Side-chain swaps in a minibinder against a Rhodobacterales thioesterase domain-containing protein

The target, a thioesterase domain-containing protein from Rhodobacterales: MNDVSTPIEDEYEFQKLMGYQLVEWEQDRAVLNCPMKPKLTNRQGQPHGGMLATLMDTAMGYCGCFAGADEVSIHCMTLTLTSNYLSRPKGKMLIAEGRKTGGGKRVFFAEASVKDETGELIATASGSFRYRQTYQDPPKN

The starting binder, 91 residues long: SRLLDYLRRLVSESAAQTFMRFLAQNADQVRAFLDGDAEVKVFDFYDPNEPDGNFDVTAVKVGDNLVAVFRGKKKILGYEVPIALVREQIQ

Co-folded model of the target and the binder:
């Protein structure tokens, strides 16, 4: 395995399994690319619905967690995810975009879409997320 | 251009144009990097079309592709593009 790539963030095992890469990240917005791979497709060679949901969930999580150049990590956890599956891909690259739509100090809301490189809209989603900085302190007892 | 068309399929128009301006401003250094043996090169790049448009750019040769990460104050961009298309663009 050649590990000379310079990803926007270090890859973790689930990301390596899925094969997605974060390609744009800014306040309230994130974009992922994910090549279609046979291991992530259903019997008809189409992206599995759970795989699409994973891309949208991940893009929405990133969009609420941009910290800029200050390098302090922000993390979140998914509270709700609702997906709509609209079309089959015509191409081979999936492009997921997440955008923050609202929120407060502890929770944010986002929307996402998946297109392929031909522009075909494949899926959409909405979700709610909780910031983990406060949540990660374990309760006493 | 073929590179611009390639980029427009994968990233936003703004991100595609940022990469094109990077190549235009740094064509000689990128050509030297691609022609040389170094695996990694770092650039300082200013994009006048972006607010806070100073980027630290790290470029890596990975097989037939150039992988680059642009780290700015307000955005971070990642690219993976065929070296052949980059060479065509900077001729």
């Amino acid at each position: 395995m050649n590990d000379v790539s310079t990803p926007i963030e270090d890859e973790y095992e689930f990301q390596k399994l899925m094969g997605y890469q974060l390609v744009e990240w800014e306040q309230d917005r994130a974009v992922l690319n994910c090549p279609m791979k046979p291991k992530l497709t259903n019997r008809q060679g189409q992206p599995h619905g759970g795989m699409l949901a994973t891309l949208m969930d991940t893009a929405m999580g990133y969009c609420g967690c941009f910290a800029g150049a200050d390098e302090v990590s922000i993390h979140c956890m998914t509270l709700t995810l609702t997906s709509n599956y609209l079309s089959r891909p015509k191409g081979k690259m999936l492009i997921a975009e997440g955008r923050k739509t609202g929120g407060g100090k502890r929770v944010f809301f986002a929307e996402a879409s998946v297109k392929d490189e031909t522009g075909e809209l494949i899926a959409t989603a909405s979700g709610s997320f909780r910031y983990r900085q406060t949540y990660q302190d374990p309760p006493k007892n | 251009s073929r590179l611009l068309d390639y980029l427009r399929r994968l990233v936003s128009e703004s991100a595609a144009q940022t990469f094109m301006r990077f190549l235009a401003q740094n064509a000689d250094q990128v050509r030297a990097f691609l022609d040389g043996d170094a695996e990694v090169k770092v650039f300082d790049f200013y994009d006048p079309n972006e607010p806070d448009g100073n980027f630290d750019v790290t470029a890596v040769k990975v097989g037939d592709n150039l992988v680059a990460v642009f780290r700015g104050k307000k955005k971070i961009l990642g690219y993976e593009v065929p070296i052949a298309l980059v060479r065509e663009q900077i001729q």

The site centres on a target strand running from Gln21 to Glu26, with neighbouring strands and loops around it. The binder's fourth strand pairs with it through backbone hydrogen bonds, binder Ile76 to target Trp25 and binder Gly78 to target Val23. Binder Ser12, Ala15 and Leu77 gather around target Glu24, while the binder's third strand meets the target's Thr6–Ile8 loop and its first helix reaches target Met93 and Glu117.

None of these binders has been made or tested; every structure and binding effect is computed. Each variant is compared with the running best, initially the starting binder, and a swap is carried forward only where stated.

1. Is K74R good or bad for binding? Result: neither, by prediction. Binder Lys74 sits in a loop and only grazes target Glu26, Gln27 and Phe66. Arginine brushes the same residues, plus Trp25. One long, positive side chain replaces another at the rim of the site, which probably explains why so little changes.

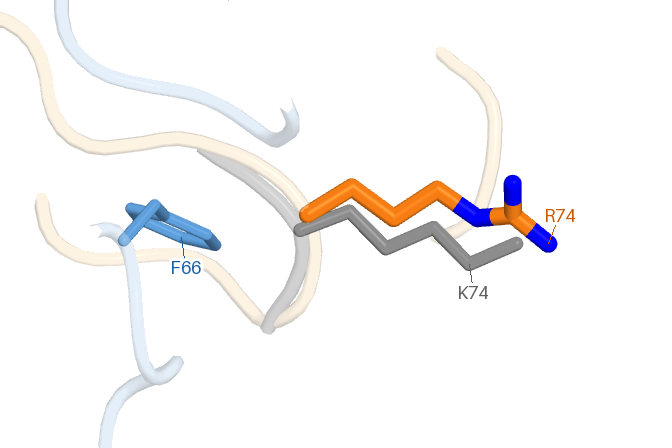
K74R near target Phe66, with the old side chain gray, the new one orange and target residues blue, as in all the close-ups. In every panel, a dashed line is a polar contact in that particular model; the text counts only contacts that most of the models share.

2. If S12D were adopted, would it be worth keeping? Result: no, predicted binding declines sharply. Binder Ser12, in a loop, hydrogen-bonds to target Glu24 through both backbone and side chain. With aspartate, the complex cannot be modelled with confidence, so the new contacts are unknown. A likely cause is that a hydrogen-bond donor gives way to a negative charge beside the negative glutamate.

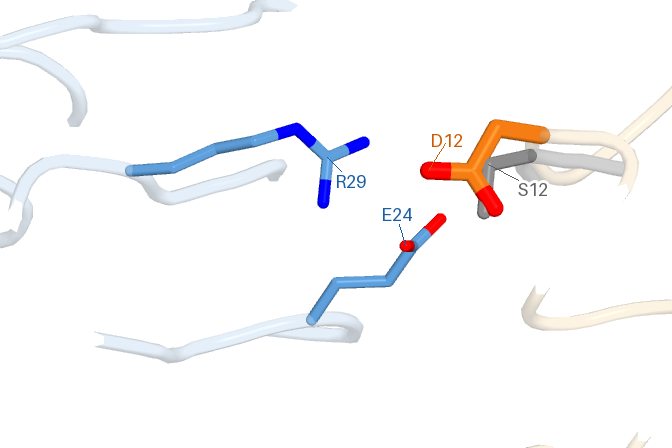
S12D laid onto the earlier design's pose, with target Glu24 and Arg29.

3. Does V60K weaken or strengthen the association with the target? Result: it is predicted to strengthen it, and this variant becomes the running best. Binder Val60, on the second strand, rests against target Val4, whereas lysine holds no lasting contact. The contacts therefore do not explain the gain. A positive charge near target Asp3 may help, but that is conjecture.

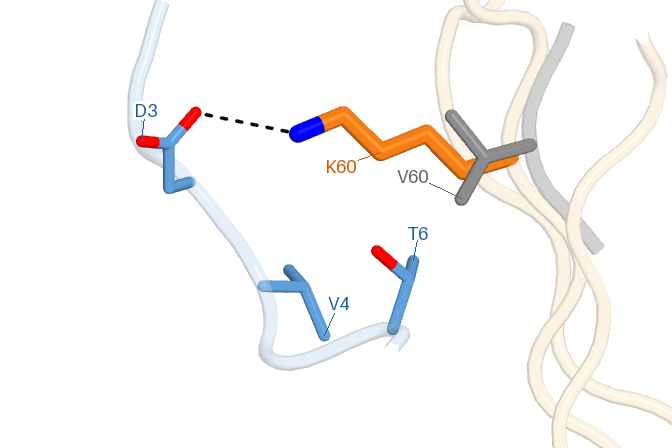
V60K with target Asp3, Val4 and Thr6.

4. Does R71L give the target a stronger partner than the running best? Result: no, a weaker one in the prediction. Binder Arg71, on the third strand, hydrogen-bonds to the backbone of target Ile8. Leucine has no polar group to offer and leans on target Ala69 instead. That small hydrophobic contact apparently cannot make up for the arginine.

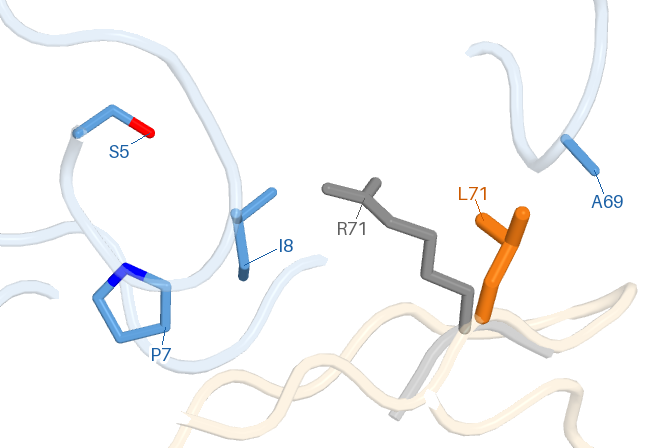
R71L with target Ser5, Pro7, Ile8 and Ala69.

5. Good or bad for binding: L77V? Result: neither, as modelled. Binder Leu77, on the fourth strand, lies against target Glu24. The shorter valine only skims Ile8, Val23 and Glu24, and binder Ala15 also loses touch with Glu24. Valine is well suited to strands, which may offset the looser packing.

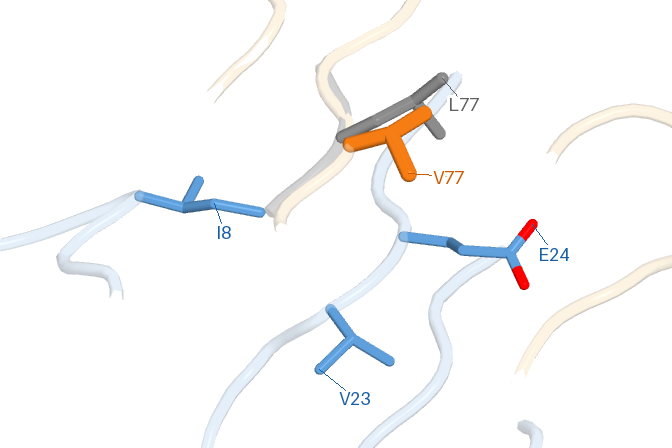
L77V beside target Ile8, Val23 and Glu24.

6. Would A15K be worth keeping? Result: no, computed binding falls steeply. Binder Ala15, on the second helix, sits against target Glu24. Lysine keeps that contact and adds a hydrogen bond to the backbone of target Val23, but binder Ser12 loses its bonds to Glu24, and binder Val11 its contact with Val23. Although the charge looks suitable, the long side chain seems to crowd out its neighbours.

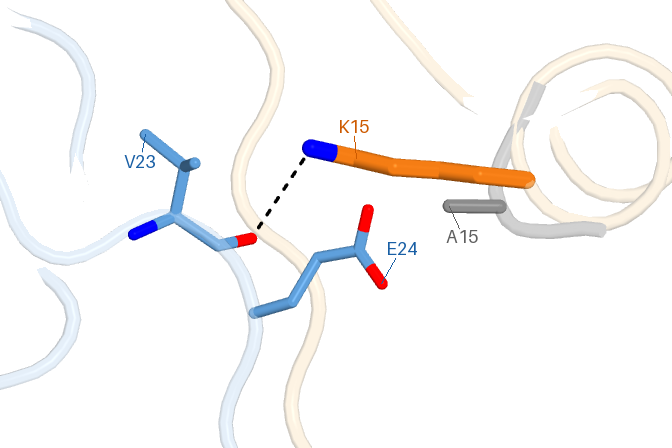
A15K beside target Val23 and Glu24.

7. Does Q29E weaken or strengthen the association? Result: it is expected to do neither. Binder position 29, on the second helix, makes no persistent contact with the target as either glutamine or glutamate. The added negative charge is presumably too far from the site to matter.

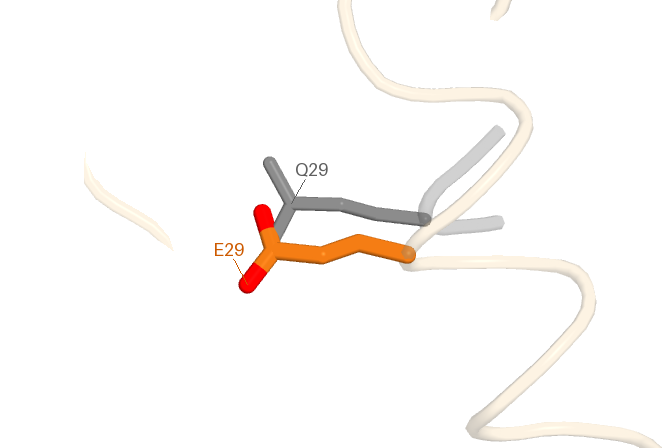
Q29E, with no target residue close enough to be drawn.

8. Does V40I make a stronger partner for the target? Result: no, the prediction is for an equivalent one. Binder Val40, on the first strand, has no regular contact with the target, and isoleucine gains none. Both are branched hydrophobic residues that favor strands, so the extra carbon probably changes little.

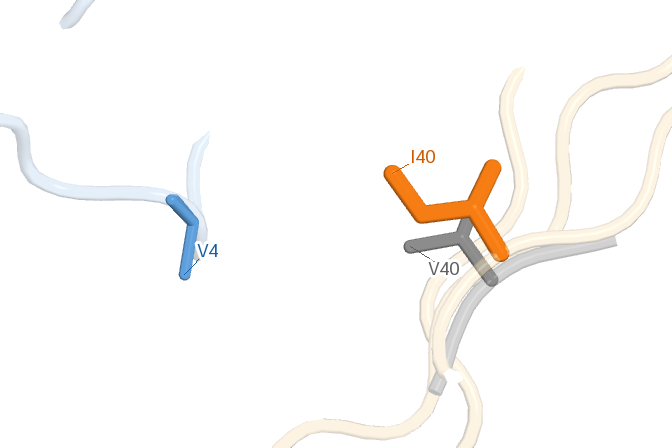
V40I with target Val4.

9. Is L10D good or bad for binding? Result: bad, according to the prediction. Binder Leu10, on the first helix, nestles against target Met93. With aspartate that contact disappears, and the residue's backbone hydrogen-bonds to target Asn33. A short, charged side chain is a poor companion for methionine, and the new bond apparently does not repay the lost hydrophobic contact.

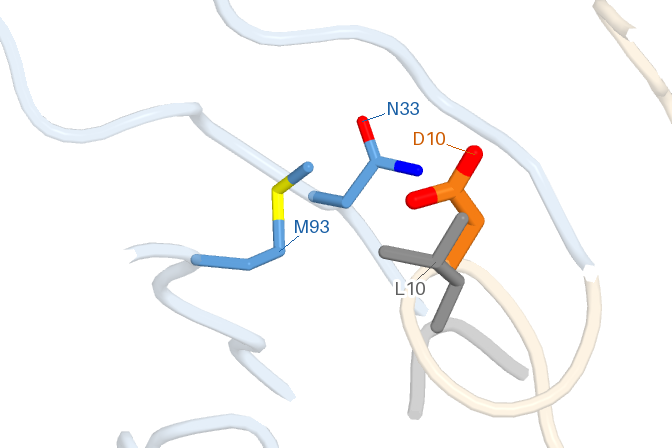
L10D with target Asn33 and Met93.

10. If K74D were adopted, would it be worth keeping? Result: no, modelled binding declines. In this binder loop, lysine and aspartate both just brush target Trp25, Glu26, Gln27 and Phe66, so the contacts do not account for the loss. Charge is a plausible reason: lysine and arginine do equally well here, while aspartate brings a negative group near Glu26.

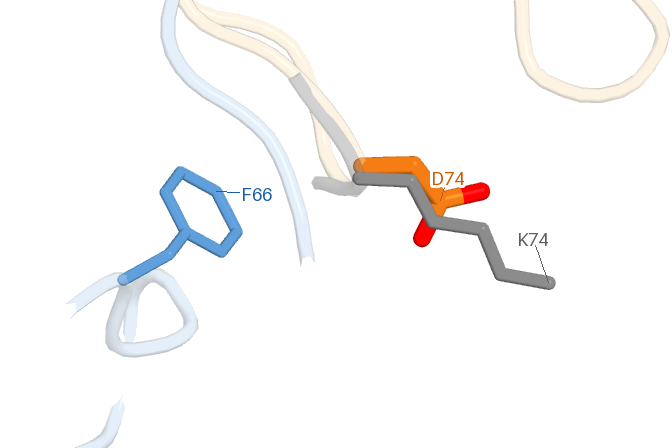
K74D near target Phe66.

11. Does K60L weaken or strengthen the association? Result: it is predicted to weaken it. Binder Lys60 has no settled contact, while leucine restores the one that valine made with target Val4. Both hydrophobic residues thus touch the target, yet both trail lysine. The second strand seems to gain more from a charged or polar residue here than from covering Val4.

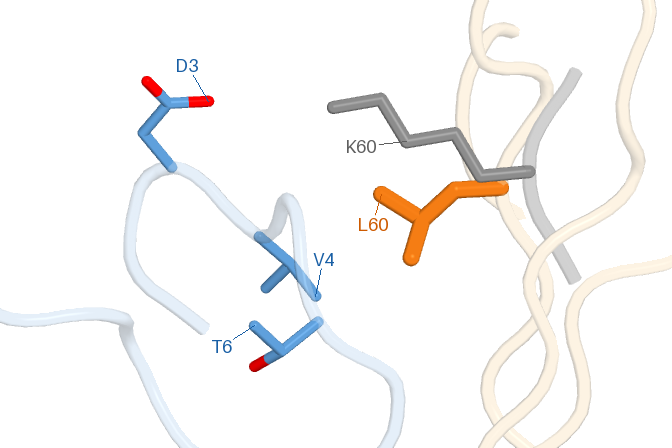
K60L with target Asp3, Val4 and Thr6.

12. Does R71M offer the target a stronger partner? Result: no, a weaker one as computed. Methionine is long and flexible like binder Arg71, but it gives up the hydrogen bond to the backbone of target Ile8 and finds no lasting replacement. Together with the leucine variant, this suggests that arginine's charged, hydrogen-bonding tip matters more than its length.

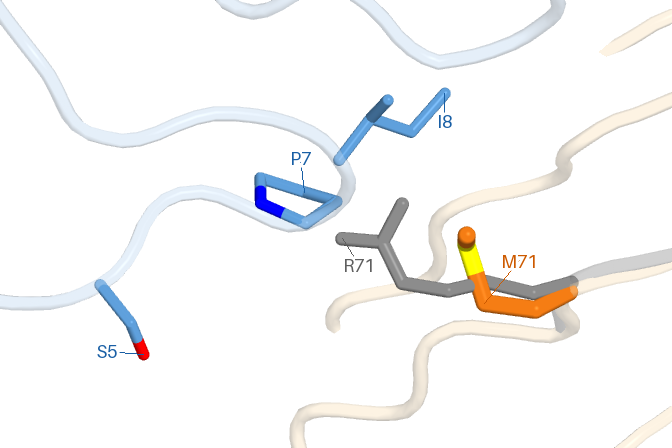
R71M with target Ser5, Pro7 and Ile8.

13. Good or bad for binding: S12A? Result: bad, by prediction. Alanine keeps the backbone hydrogen bond from binder position 12 to target Glu24 but loses the side-chain one, a fairly clean test of serine's hydroxyl. The predicted loss is milder than with aspartate, which fits the idea that removing a donor costs less than replacing it with a repelling charge.

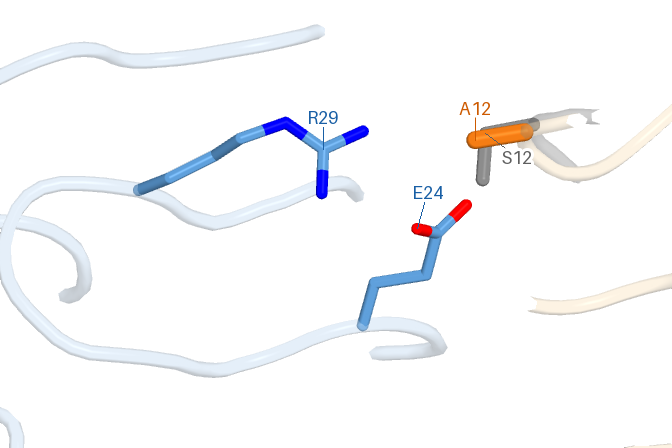
S12A with target Glu24 and Arg29.

14. Would G78R be worth keeping? Result: yes, predicted binding improves, and this variant becomes the running best. Binder Gly78, on the fourth strand, offers only backbone pairing with target Val23. Arginine preserves that, lies along target Ile8 and Gln21, and hydrogen-bonds to the backbone of target Ser5 and Thr6. These gains appear to outweigh the contacts lost between binder Val11 and target Val23, and between binder Val69 and target Pro7 and Ile8.

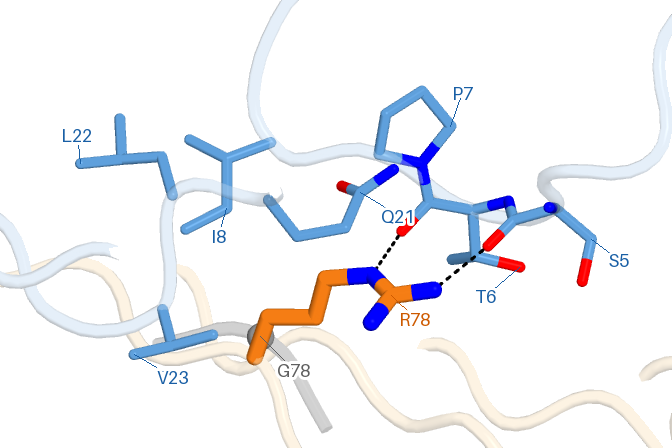
G78R among target Ser5, Thr6, Pro7, Ile8, Gln21, Leu22 and Val23.

15. Does R78P weaken or strengthen the association? Result: it weakens it greatly in the prediction. Proline touches target Leu22 and Val23, but all of binder Arg78's hydrogen bonds vanish, including the strand pairing with Val23. Proline has no backbone NH to donate, a likely reason why it breaks a pairing that glycine and arginine both support.

The binder also shifts. Its Arg9, Val69 and Arg71 lose contacts with target Glu117, Thr6 and Pro7, respectively. Its Val11, Gly72 and Ile76 gain contacts with target Val23, Ala69 and Trp25, evidently without making up the difference.

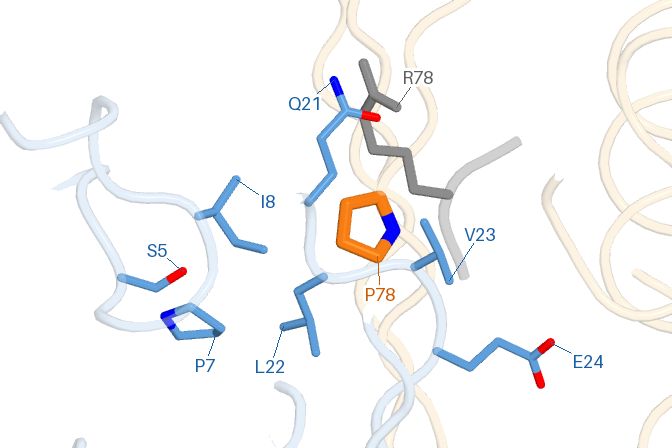
R78P with target Ser5, Pro7, Ile8 and Gln21 through Glu24.

16. Does K73A give the target a stronger partner than the running best? Result: no, an equivalent one as modelled. Binder Lys73, in a loop, only skims target Phe66 and Gly68. Alanine does likewise and also grazes target Ala69, while binder Val62 picks up a contact with target Val4. This lysine seems to contribute little.

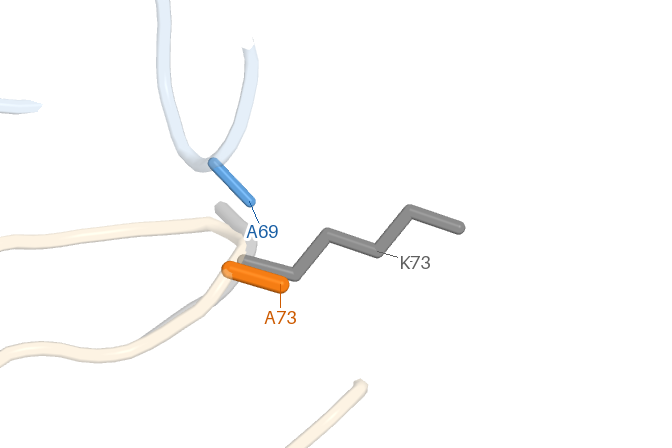
K73A near target Ala69.

17. Is V11K good or bad for binding? Result: neither, as computed. Binder Val11, in the loop after the first helix, just brushes target Glu24. Lysine brushes Val23 and Glu24 without forming a salt bridge, so nearby opposite charges need not pair. Binder Arg78 also loses its bond to target Ser5 and its contact with Gln21, with no clear predicted cost.

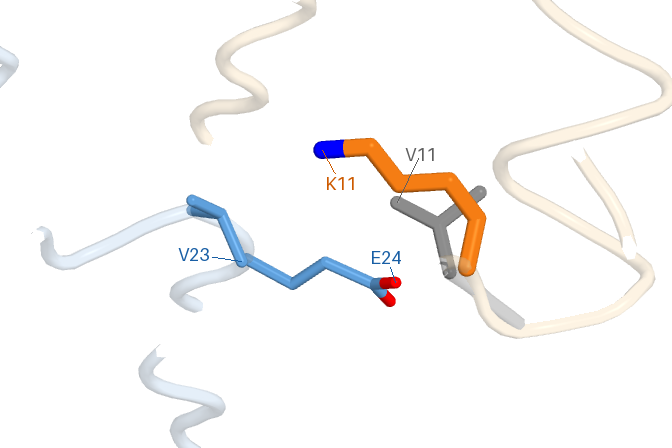
V11K beside target Val23 and Glu24.

18. If V11L were adopted, would it be worth keeping? Result: not especially; predicted binding barely changes. Leucine reaches farther than binder Val11, turning a glancing touch on target Glu24 into firm contact with Val23 and Glu24. Since valine, lysine and leucine fare alike, this loop position probably bears little of the load.

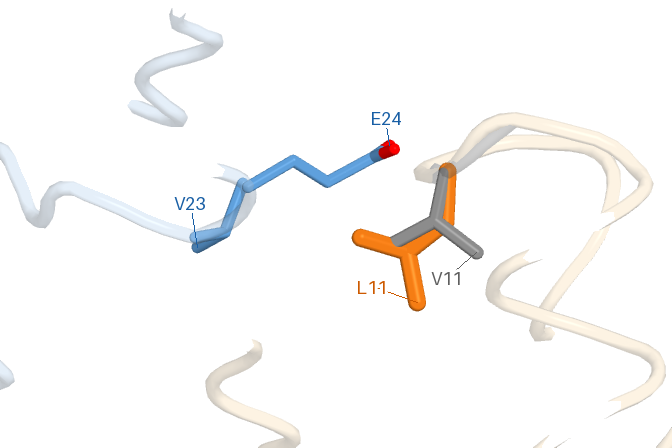
V11L beside target Val23 and Glu24.

19. Does L10Y weaken or strengthen the association? Result: it is expected to do neither. Tyrosine keeps binder Leu10's contact with target Met93 and extends to target Glu117. Set beside the aspartate variant, this suggests that a hydrophobic surface against Met93 is what counts, and that extra reach adds little.

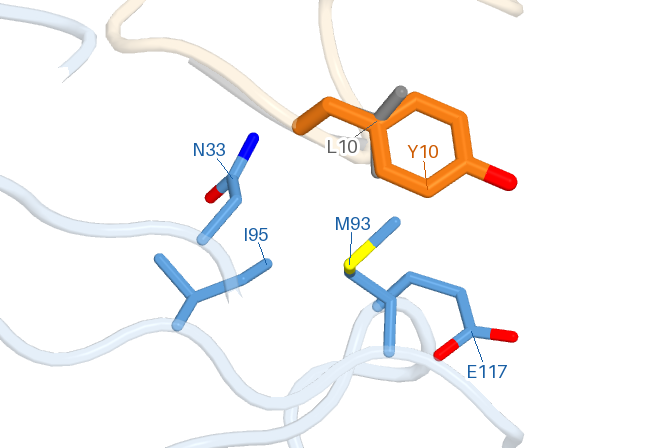
L10Y with target Asn33, Met93, Ile95 and Glu117.

The best design overall is V60K/G78R. It is predicted to bind far better than the starting binder, and its interface is modelled with confidence.

Its sequence: SRLLDYLRRLVSESAAQTFMRFLAQNADQVRAFLDGDAEVKVFDFYDPNEPDGNFDVTAKKVGDNLVAVFRGKKKILRYEVPIALVREQIQ

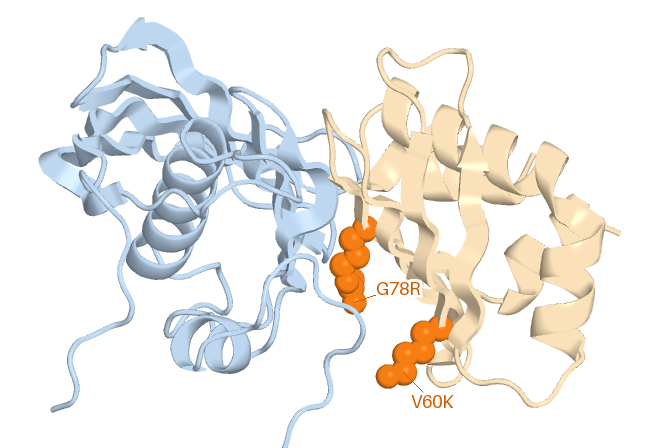
The whole final complex, with the target pale blue, the binder pale orange and the side chains that differ from the start as orange spheres.

What, then, does this target want from a binder? The predictions favor a strand paired with target Val23 and Trp25, here through binder positions 78 and 76, with Ile76 also resting against target Ile8 and Phe66. They favor arginine at binder positions 71 and 78, where long hydrogen-bond donors reach the backbone of the target's Ser5–Ile8 loop. Around target Glu24 they favor serine at binder position 12 and a small residue at 15. Against target Met93, leucine or tyrosine serves at binder position 10.

At the binder's rim, the predictions favor lysine at 60, for reasons the contacts leave open, and a positive residue at 74. Binder positions 11, 29, 40, 73 and 77 tolerate the swaps tried. The predictions argue against proline at 78, lysine at 15, aspartate at 10, 12 or 74, alanine at 12, and hydrophobic replacements for Lys60 or Arg71. An added contact alone is no assurance of better predicted binding, especially when it displaces a hydrogen bond the interface already has.